# Reading a minibinder interface against a DUF2344 protein

The target is a DUF2344 domain-containing protein from Syntrophomonadaceae, possibly just one domain of it: MRLRVEYKVGPELRFLGNLDMINLMKRALRRADIPYALGGGYNPNVKLSMGTVLPVGVWGEREYFDLELKEYLQPNEFISKMNNTLPDNLKINQCMEINAKAPSLMKIINSACYSIVVNDTKKNLEQIVSQIINSKEIKVQGKGKKKNVIKDIRPGIYSINMLQTKDSVIINIWVSTGDEINVRYDELETVIIDFGLNKDNIVDLFRYGNFVKEGNYFYNPLEKVK

The starting design is a 90-residue minibinder: MTYEEKLKLAEEKLAYFLKLIKEQGKYPPGPETEQSEFAMRIAAKFDEKYKAGKLTKEDLEDLISILDQIIEMTEEYLEKAKKEAEEEKQ

Predicted complex (target, then binder):
């Protein structure tokens, strides 16, 4: 039996590294008495497959993992068992059974929505957002072992929406995270600041969700099981 | 407006928005449909404040403004989606 699981990483855990998250989740599975399957080989591990790595410094509303079980467990029972043992600020939102041959999350997730909360107004930010959307190219210094690698992230910025709250604007930025273009959250932050956002006004940064983009459509990984 | 009048207005806008979400569910998902889901998560936080007796008049003003913004976006999306669906049938 394979489960696809959506979970929240709360703000207090934003500095937890990916390996630490994996180990935390493995410990939670054991404490919850989840009948997880083990891989073969000399040192068998939990058959746990993480989705796109959540960057250190960013918390996540809708993060994903796949888990293989050695026996059937009702999805609602999985949620209840896990949420009774997970630390505060880690929560299973939902899960479903997926086909044993379904592609991995890393193969199907190719887009994300990052959210930036800014102490400002829609009126003050409209020109910045418009300039980003209307740019022909947006060059940033890429990361890696090559010196002075420059990449154009503009093709990987699909949409920017703003929602004005009383004291803040929530900027939702839809981006590519696939193999052709991977737009990083820190690149987005740098770009917005370079286009004129006052960095001192940034209140929060999080990943709202991870998606399967097909054409102009953005599917939740739980809705799109191949 | 009084607190009670603002509360009634917010409830009416939320009920209308829920009707728009039902209609929106007839069409494939995209940034606008996820923005509607995002707004519902915000509205749920205001509902939690209300149940805890902590929802202020300023919170209600904020919620009403959020609902107005997302209602406008959702109505625009539905108009476009209906036009595209009709053009594909012709």
């Amino acid at each position: 039996m394979r489960l696809r699981v959506e979970y929240k990483v709360g703000p207090e855990l934003r500095f937890l590294g990916n390996l630490d998250m994996i180990n935390l989740m493995k410990r939670a599975l054991r404490r919850a008495d989840i009948p997880y399957a083990l891989g073969g080989g000399y040192n068998p591990n939990v058959k746990l497959s993480m989705g796109t790595v959540l960057p250190v410094g960013v918390w996540g509303e809708r993060e994903y993992f796949d888990l293989e079980l050695k026996e059937y467990l009702q999805p609602n029972e999985f949620i209840s068992k896990m949420n009774n043992t997970l630390p505060d600020n880690l929560k299973i939102n939902q899960c479903m059974e997926i086909n044993a041959k379904a592609p991995s999350l890393m193969k199907i997730i190719n887009s994300a929505c990052y959210s930036i909360v800014v102490n400002d107004t829609k009126k003050n930010l409209e020109q910045i957002v418009s300039q980003i959307i209307n740019s022909k190219e947006i060059k940033v210094q890429g990361k890696g072992k090559k010196k002075n690698v420059i990449k154009d992230i503009r093709p990987g910025i699909y949409s920017i929406n703003m929602l004005q709250t009383k004291d803040s604007v929530i900027i939702n930025i839809w981006v590519s995270t696939g193999d052709e273009i991977n737009v990083r959250y820190d690149e987005l932050e740098t770009v917005i600041i370079d286009f004129g956002l006052n960095k001192d006004n940034i209140v929060d940064l999080f990943r709202y969700g991870n998606f399967v983009k097909e054409g102009n459509y953005f599917y939740n990984p739980l809705e799109k099981v191949k | 407006m009084t607190y009670e009048e603002k509360l009634k207005l917010a409830e009416e806008k939320l009920a209308y928005f829920l009707k728009l979400i039902k209609e929106q569910g007839k069409y494939p998902p995209g940034p606008e449909t996820e923005q509607s889901e995002f707004a519902m998560r915000i509205a749920a936080k205001f509902d939690e404040k209300y149940k805890a007796g902590k929802l202020t008049k300023e919170d209600l003003e904020d919620l009403i403004s959020i609902l107005d913004q997302i209602i406008e976006m959702t109505e625009e999306y539905l108009e476009k989606a209906k036009k595209e669906a009709e053009e594909e049938k012709q």

The site is built mostly from β-strands. The target offers aromatic side chains (W174, F206, Y208, F211, Y217, F218, Y219), aliphatic L163 and I170, and polar N161 and N172, with charged E61, R62 and K166 in loops. The binder meets them with helix 2, the loop before it, and helix 3.

All structures and binding outcomes here are computational estimates, and none has been measured. Each design is made from, and compared with, the best design so far.

## 1. Q35T

Incorporating Q35T is predicted to leave affinity about the same. In binder helix 2, Q35 rests against target N161 and hydrogen-bonds to N172. The shorter threonine bonds to N161 instead, so one neutral polar contact may stand in for another. Elsewhere, binder M73 reaches N161, while binder Q69 loses its bond to target K122. The replacement is not kept.

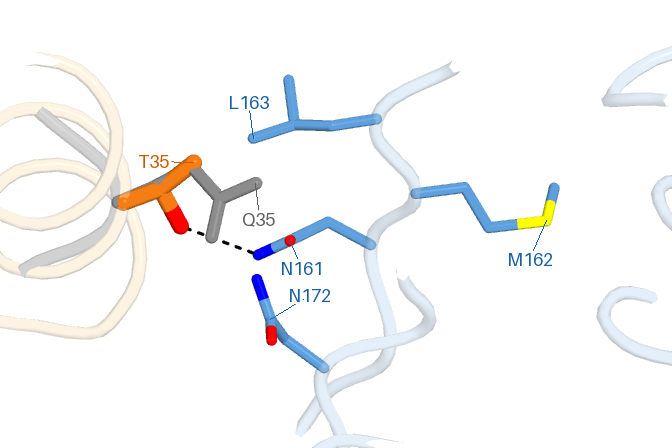
Q35T near target N161 and N172, with the old side chain gray, the new one orange and target residues blue. The close-ups each come from a single predicted structure, whose polar contacts are dashed; the text goes by what most predictions agree on, which may be fewer bonds.

## 2. Q69Y

Variant Q69Y behaves in the prediction as a severely compromised binder. Q69, in binder helix 3, lies against target L163 and Q164 and hydrogen-bonds to K122 and the Q164 backbone. The variant cannot be placed reliably, so its contacts are unknown. A bulky ring plausibly cannot reproduce the bonds of glutamine's amide.

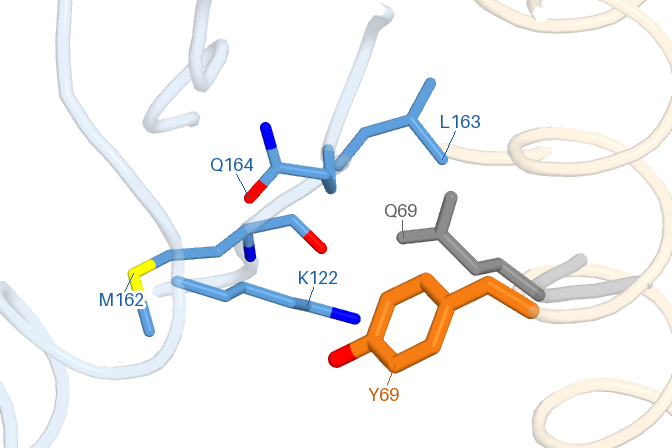
Q69Y laid onto the earlier design's pose, beside target K122, L163 and Q164.

## 3. P31M/D62K/Q69H

The change is P31M/D62K/Q69H, and the predicted hold on the target is far looser. Binder P31 normally sits against target S159, W174 and F218, while binder D62 meets T165 and K166. No trustworthy pose emerges. Lysine might repel target K166, and histidine might forfeit the bonds of Q69, but no single replacement can be blamed.

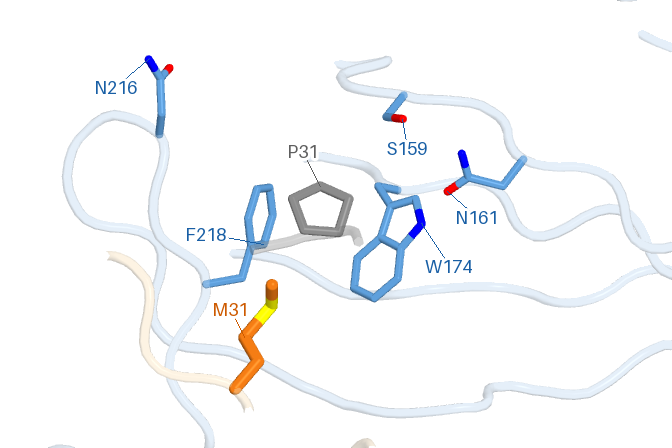
P31M superimposed on the earlier design's pose, near target S159, W174 and F218.

## 4. I21A/D62E/A85K

The binder is modified through I21A/D62E/A85K, and its computed affinity holds steady. Positions 21 in helix 1 and 85 in helix 3 make no lasting target contact before or after. Glutamate at 62 preserves aspartate's charge, its contact with target T165 and K166, and its hydrogen bond to the K166 backbone. The starting design stays.

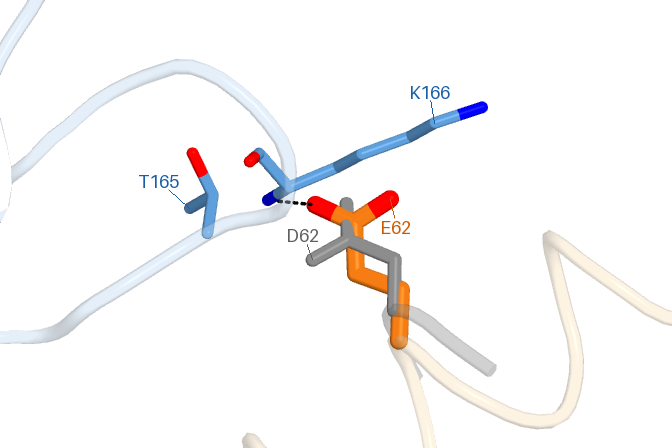
D62E beside target T165 and K166.

## 5. Q35K

Carrying Q35K, the binder is predicted to be far weaker than the best design so far. No dependable pose shows what replaces glutamine's contacts with target N161 and N172. Since threonine is tolerated, the trouble may be fitting a long, charged side chain among neutral neighbours.

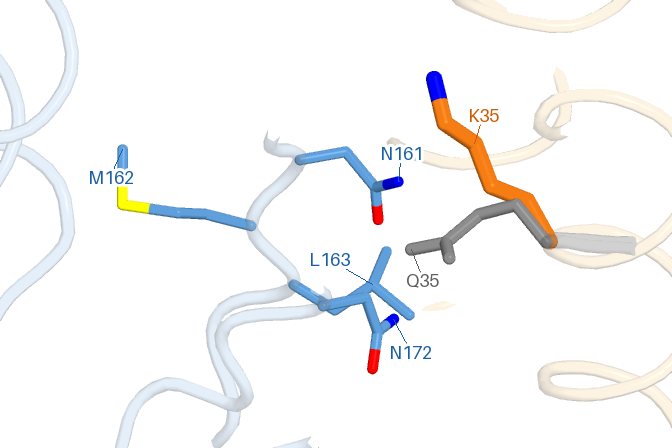
Q35K with target N161, L163 and N172.

## 6. D62A

Incorporating D62A is expected to reduce affinity. Alanine still touches target K166 but loses both the bond to its backbone and the contact with T165. This suggests that the interface, as it stands here, draws some support from those contacts. D62 is retained.

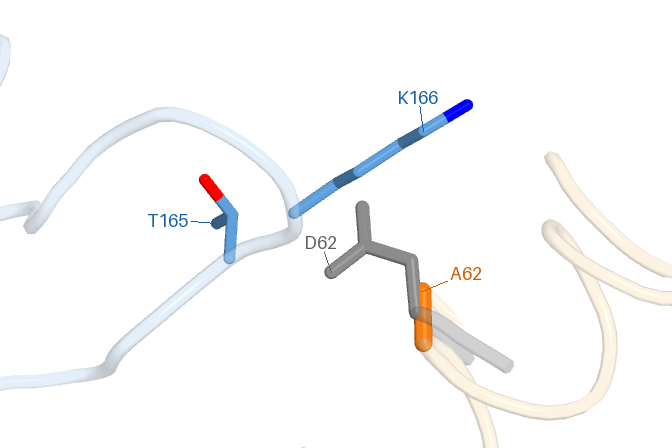
D62A next to target T165 and K166.

## 7. L9K/D62E/I70V

Variant L9K/D62E/I70V is modelled as an improved binder and becomes the best design so far. Position 9 in helix 1 remains without steady target contact, while V70 in helix 3 now grazes target L163. Binder E62 keeps the K166 backbone bond but leaves T165, and binder Q35 comes away from N161. These contacts do not explain the gain, and no replacement is isolated. All three carry forward.

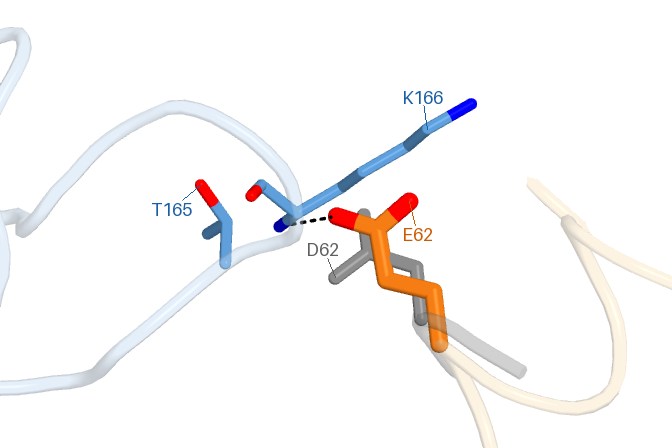
D62E at target T165 and K166.

## 8. Q35N/E62F/I66L

With the change Q35N/E62F/I66L, the computed hold is looser. Binder N35 bonds to target N161 instead of N172 and touches L163. F62 leans on target T165 without the K166 backbone bond, and L66 loses isoleucine's contact with L163. Other contacts shift, including binder F38 leaving target F206, so the cause cannot be assigned. The set is dropped.

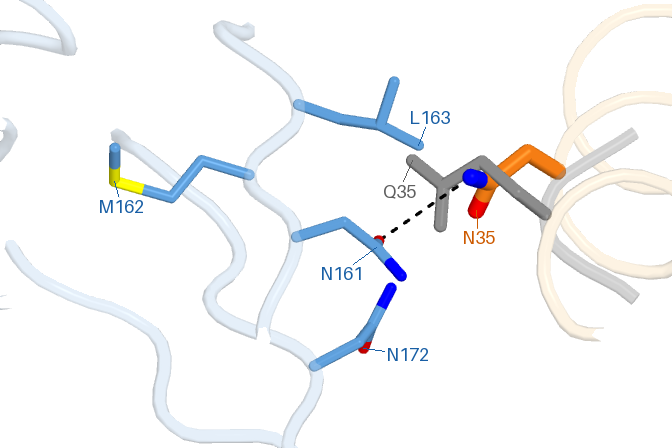
Q35N among target N161, L163 and N172.

## 9. P29F

When P29F modifies the binder's loop, predicted affinity falls. The backbone hydrogen bond to target F218 survives, but the ring lies against W174 and F211, whereas proline lies against F218 and Y219. Binder E34 loses F211 and its salt bridge to target R62, and Q35 loses its bond to N172. Despite some new contacts at target Y208, the large ring appears to disturb its neighbours. Proline stays.

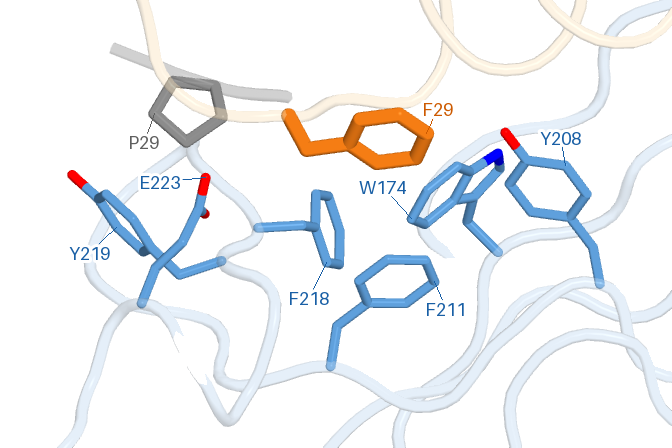
P29F with target W174, F211, F218 and Y219.

## 10. F38M

Carrying F38M, the binder is predicted to be much stronger than the best design so far. In helix 2, phenylalanine contacts target L163, I170, F206 and Y208. Methionine keeps I170 and Y208 and adds N172, though the backbone bond to Y208 goes. Binder Q35 switches its hydrogen bond from N172 to the M162 backbone. A flexible hydrophobic chain probably fits these strands better than a rigid ring. F38M is kept.

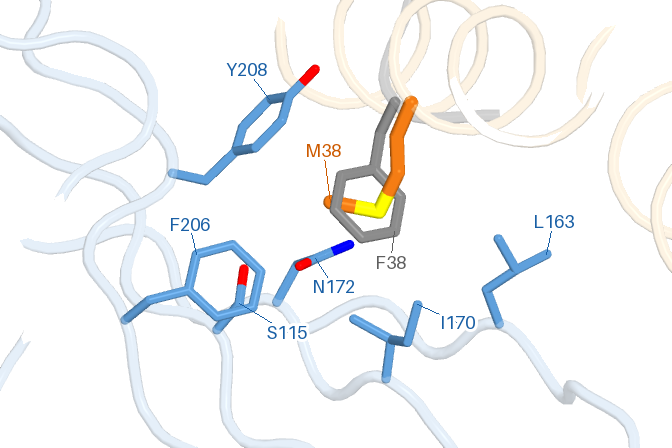
F38M against target L163, I170, N172, F206 and Y208.

## 11. E34Y

Incorporating E34Y is predicted to boost affinity. E34, in binder helix 2, touches target W174 and F211 and forms a salt bridge with target R62. Tyrosine keeps both aromatic contacts, adds Y208 and F218, and hydrogen-bonds to the F218 backbone. Binder E37 takes over the salt bridge and bonds to Y208, while Q35 regains N172. A ring with a polar tip seems well suited to this aromatic patch, and E34Y carries forward.

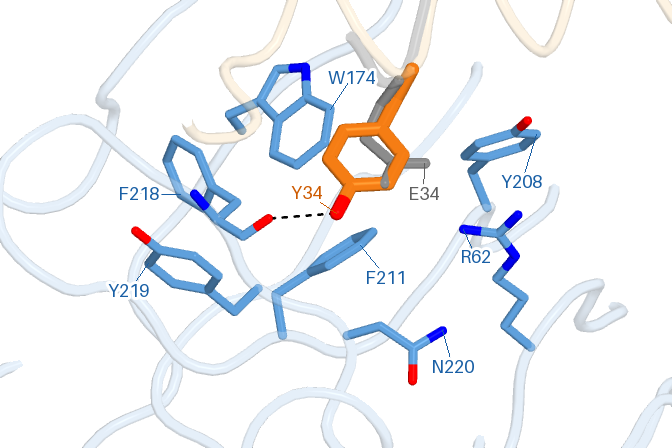
E34Y with target R62, W174, Y208, F211 and F218.

## 12. E62D

Variant E62D is modelled as equivalent to the best design so far. Aspartate keeps the bond to the target K166 backbone but leaves T165. Binder I66 picks up T165 and L163, while Q69 loses its bond to K122. Either acid appears to serve, and E62 stays.

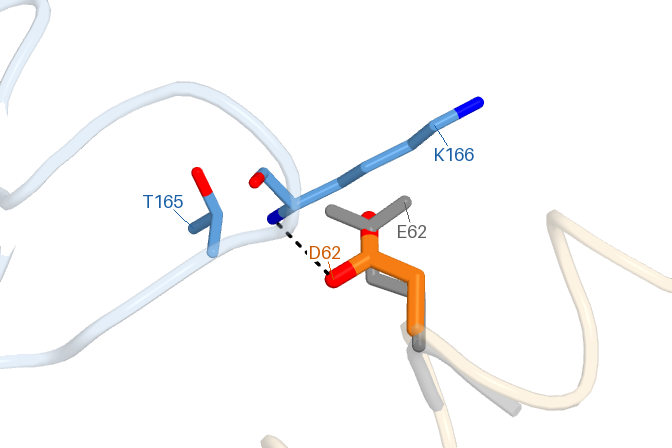
E62D alongside target T165 and K166.

## 13. E37S/E58D/Y77F

The change is E37S/E58D/Y77F, and the predicted hold is neither tighter nor looser. S37 gives up the salt bridge to target R62 and the bond to Y208. In helix 3, D58 loses a salt bridge to target K166, and F77 loses a faint contact with Y217. The charge pairs may add little, as is common when water competes for them. None of these replacements is kept.

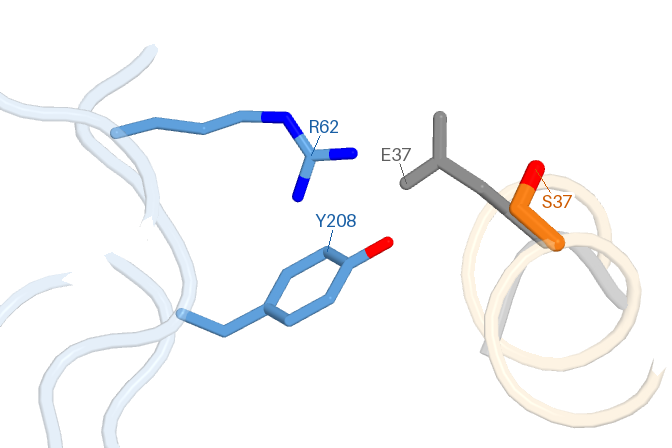
E37S near target R62 and Y208.

## 14. E62A

Modified through E62A, the binder holds steady in computed affinity. As in design 6, alanine touches target K166 without the backbone bond or the T165 contact. This time binder D59 gains a salt bridge to K166 and I66 reaches T165. These contacts, or the remodelled helix 2, may cushion the loss: a replacement's cost can depend on its background. E62 remains.

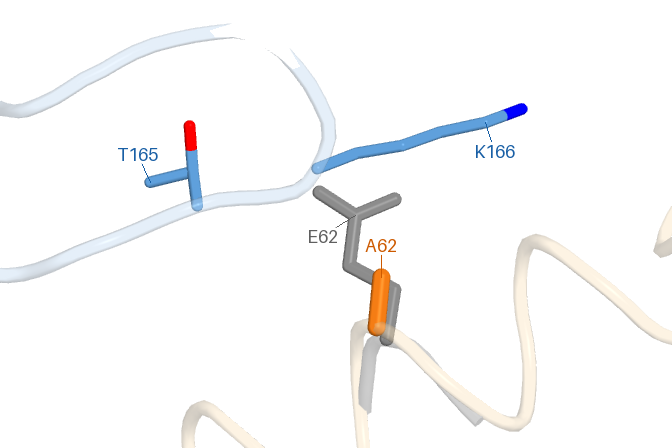
E62A facing target T165 and K166.

## 15. E62T

Carrying E62T, the binder is expected to be no different in strength from the best design so far. Threonine touches target T165 and K166 but lacks glutamate's hydrogen bond, again suggesting that the bond is dispensable in this background. It is not adopted.

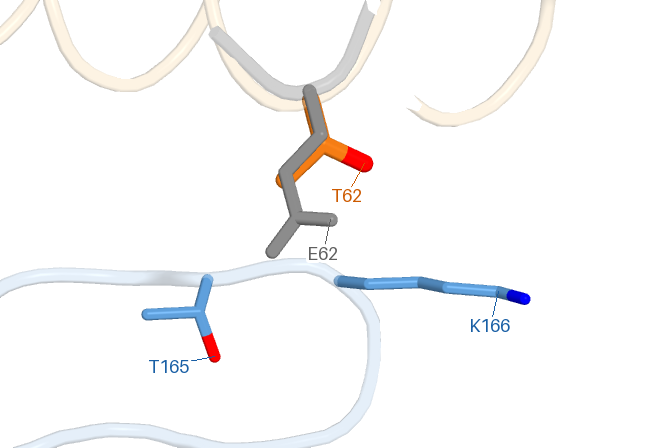
E62T by target T165 and K166.

## 16. R41Y

Incorporating R41Y is not predicted to alter affinity appreciably. R41, in binder helix 2, pairs with target E61 but also lies near the positive target R62. Tyrosine makes no persistent contact, so an attraction and a repulsion may be disappearing together. R41 stays.

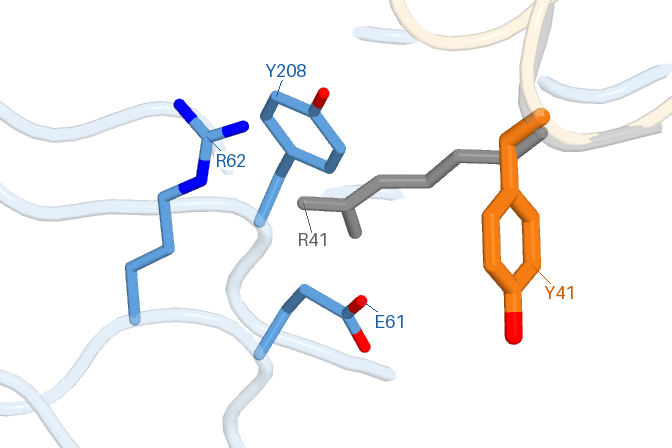
R41Y near target E61, R62 and Y208.

## 17. E58N

Variant E58N behaves computationally much like the best design so far. Neutral asparagine only brushes target K166, where glutamate forms a salt bridge. As design 13 suggests, this pair probably contributes little. E58 is retained.

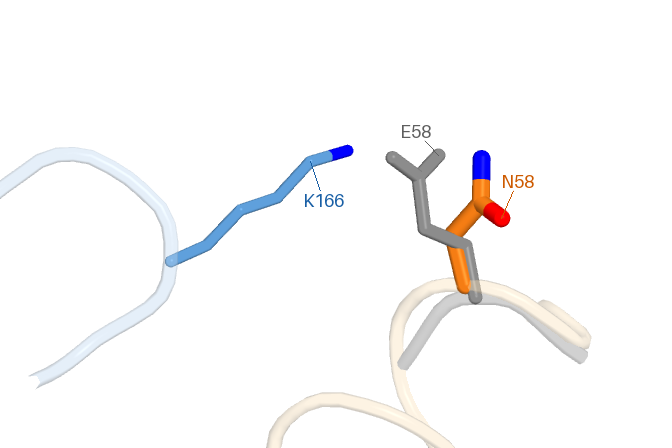
E58N beside target K166.

## 18. P28I/P29Y/M38F

With the change P28I/P29Y/M38F, the predicted hold is far looser. Binder I28 only grazes target Y217, on which proline rests. Y29 keeps the F218 backbone bond and adds a bond to target E223. F38 regains L163 and F206 but leaves N172, and binder Q35 loses its bond to the M162 backbone. Design 10 makes the return to phenylalanine a suspect, although the lost prolines may also matter. The set is dropped.

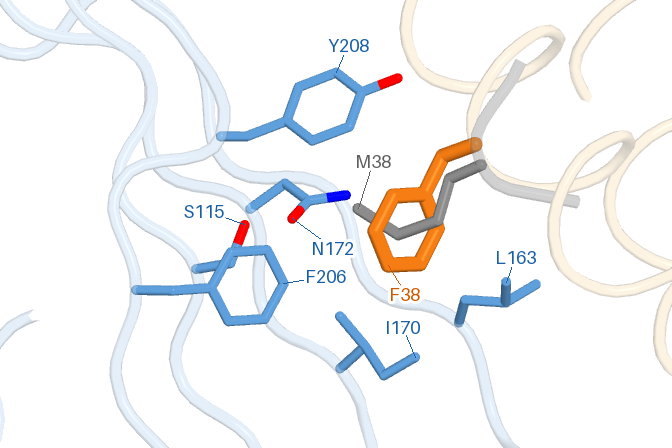
M38F among target L163, I170, N172, F206 and Y208.

## The best design and what the target wants

The best overall is design 11, which carries L9K/E34Y/F38M/D62E/I70V. It is predicted to bind far better than the start, with a confidently modelled interface.

Its sequence is: MTYEEKLKKAEEKLAYFLKLIKEQGKYPPGPETYQSEMAMRIAAKFDEKYKAGKLTKEDLEELISILDQVIEMTEEYLEKAKKEAEEEKQ

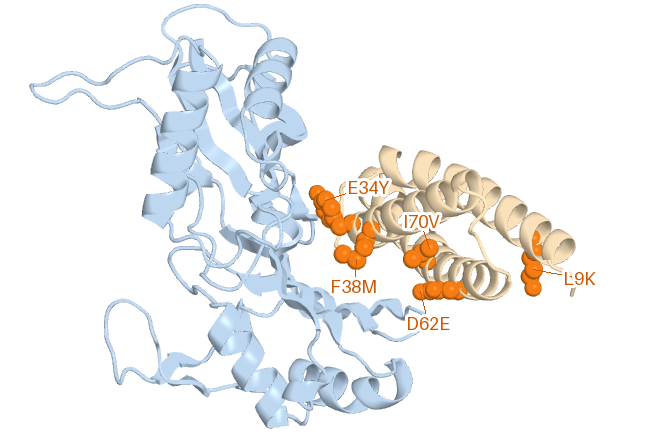
The final complex, with the target pale blue, the binder pale orange and side chains that differ from the start as orange spheres.

The predictions favor a close fit between binder helix 2 and the target's strands. Position 38 does better with flexible, hydrophobic methionine than with phenylalanine against target I170, N172 and Y208. Position 34 does better with tyrosine, which lies among target W174, Y208, F211 and F218 and bonds to the backbone.

Around this core, they favor a neutral polar side chain, glutamine or threonine, at binder position 35, and glutamine at 69 facing target K122 and Q164. Proline is preferred to phenylalanine at 29. P28 and P31 also seem worth keeping, though they are replaced only in combinations. An acid at binder position 62 suits the target K166 loop, but alanine and threonine are tolerated in the final background. The salt bridges from binder positions 37, 41 and 58 appear dispensable.

The replacements to avoid, on these predictions, are lysine at 35, tyrosine at 69, and phenylalanine at 29 or 38.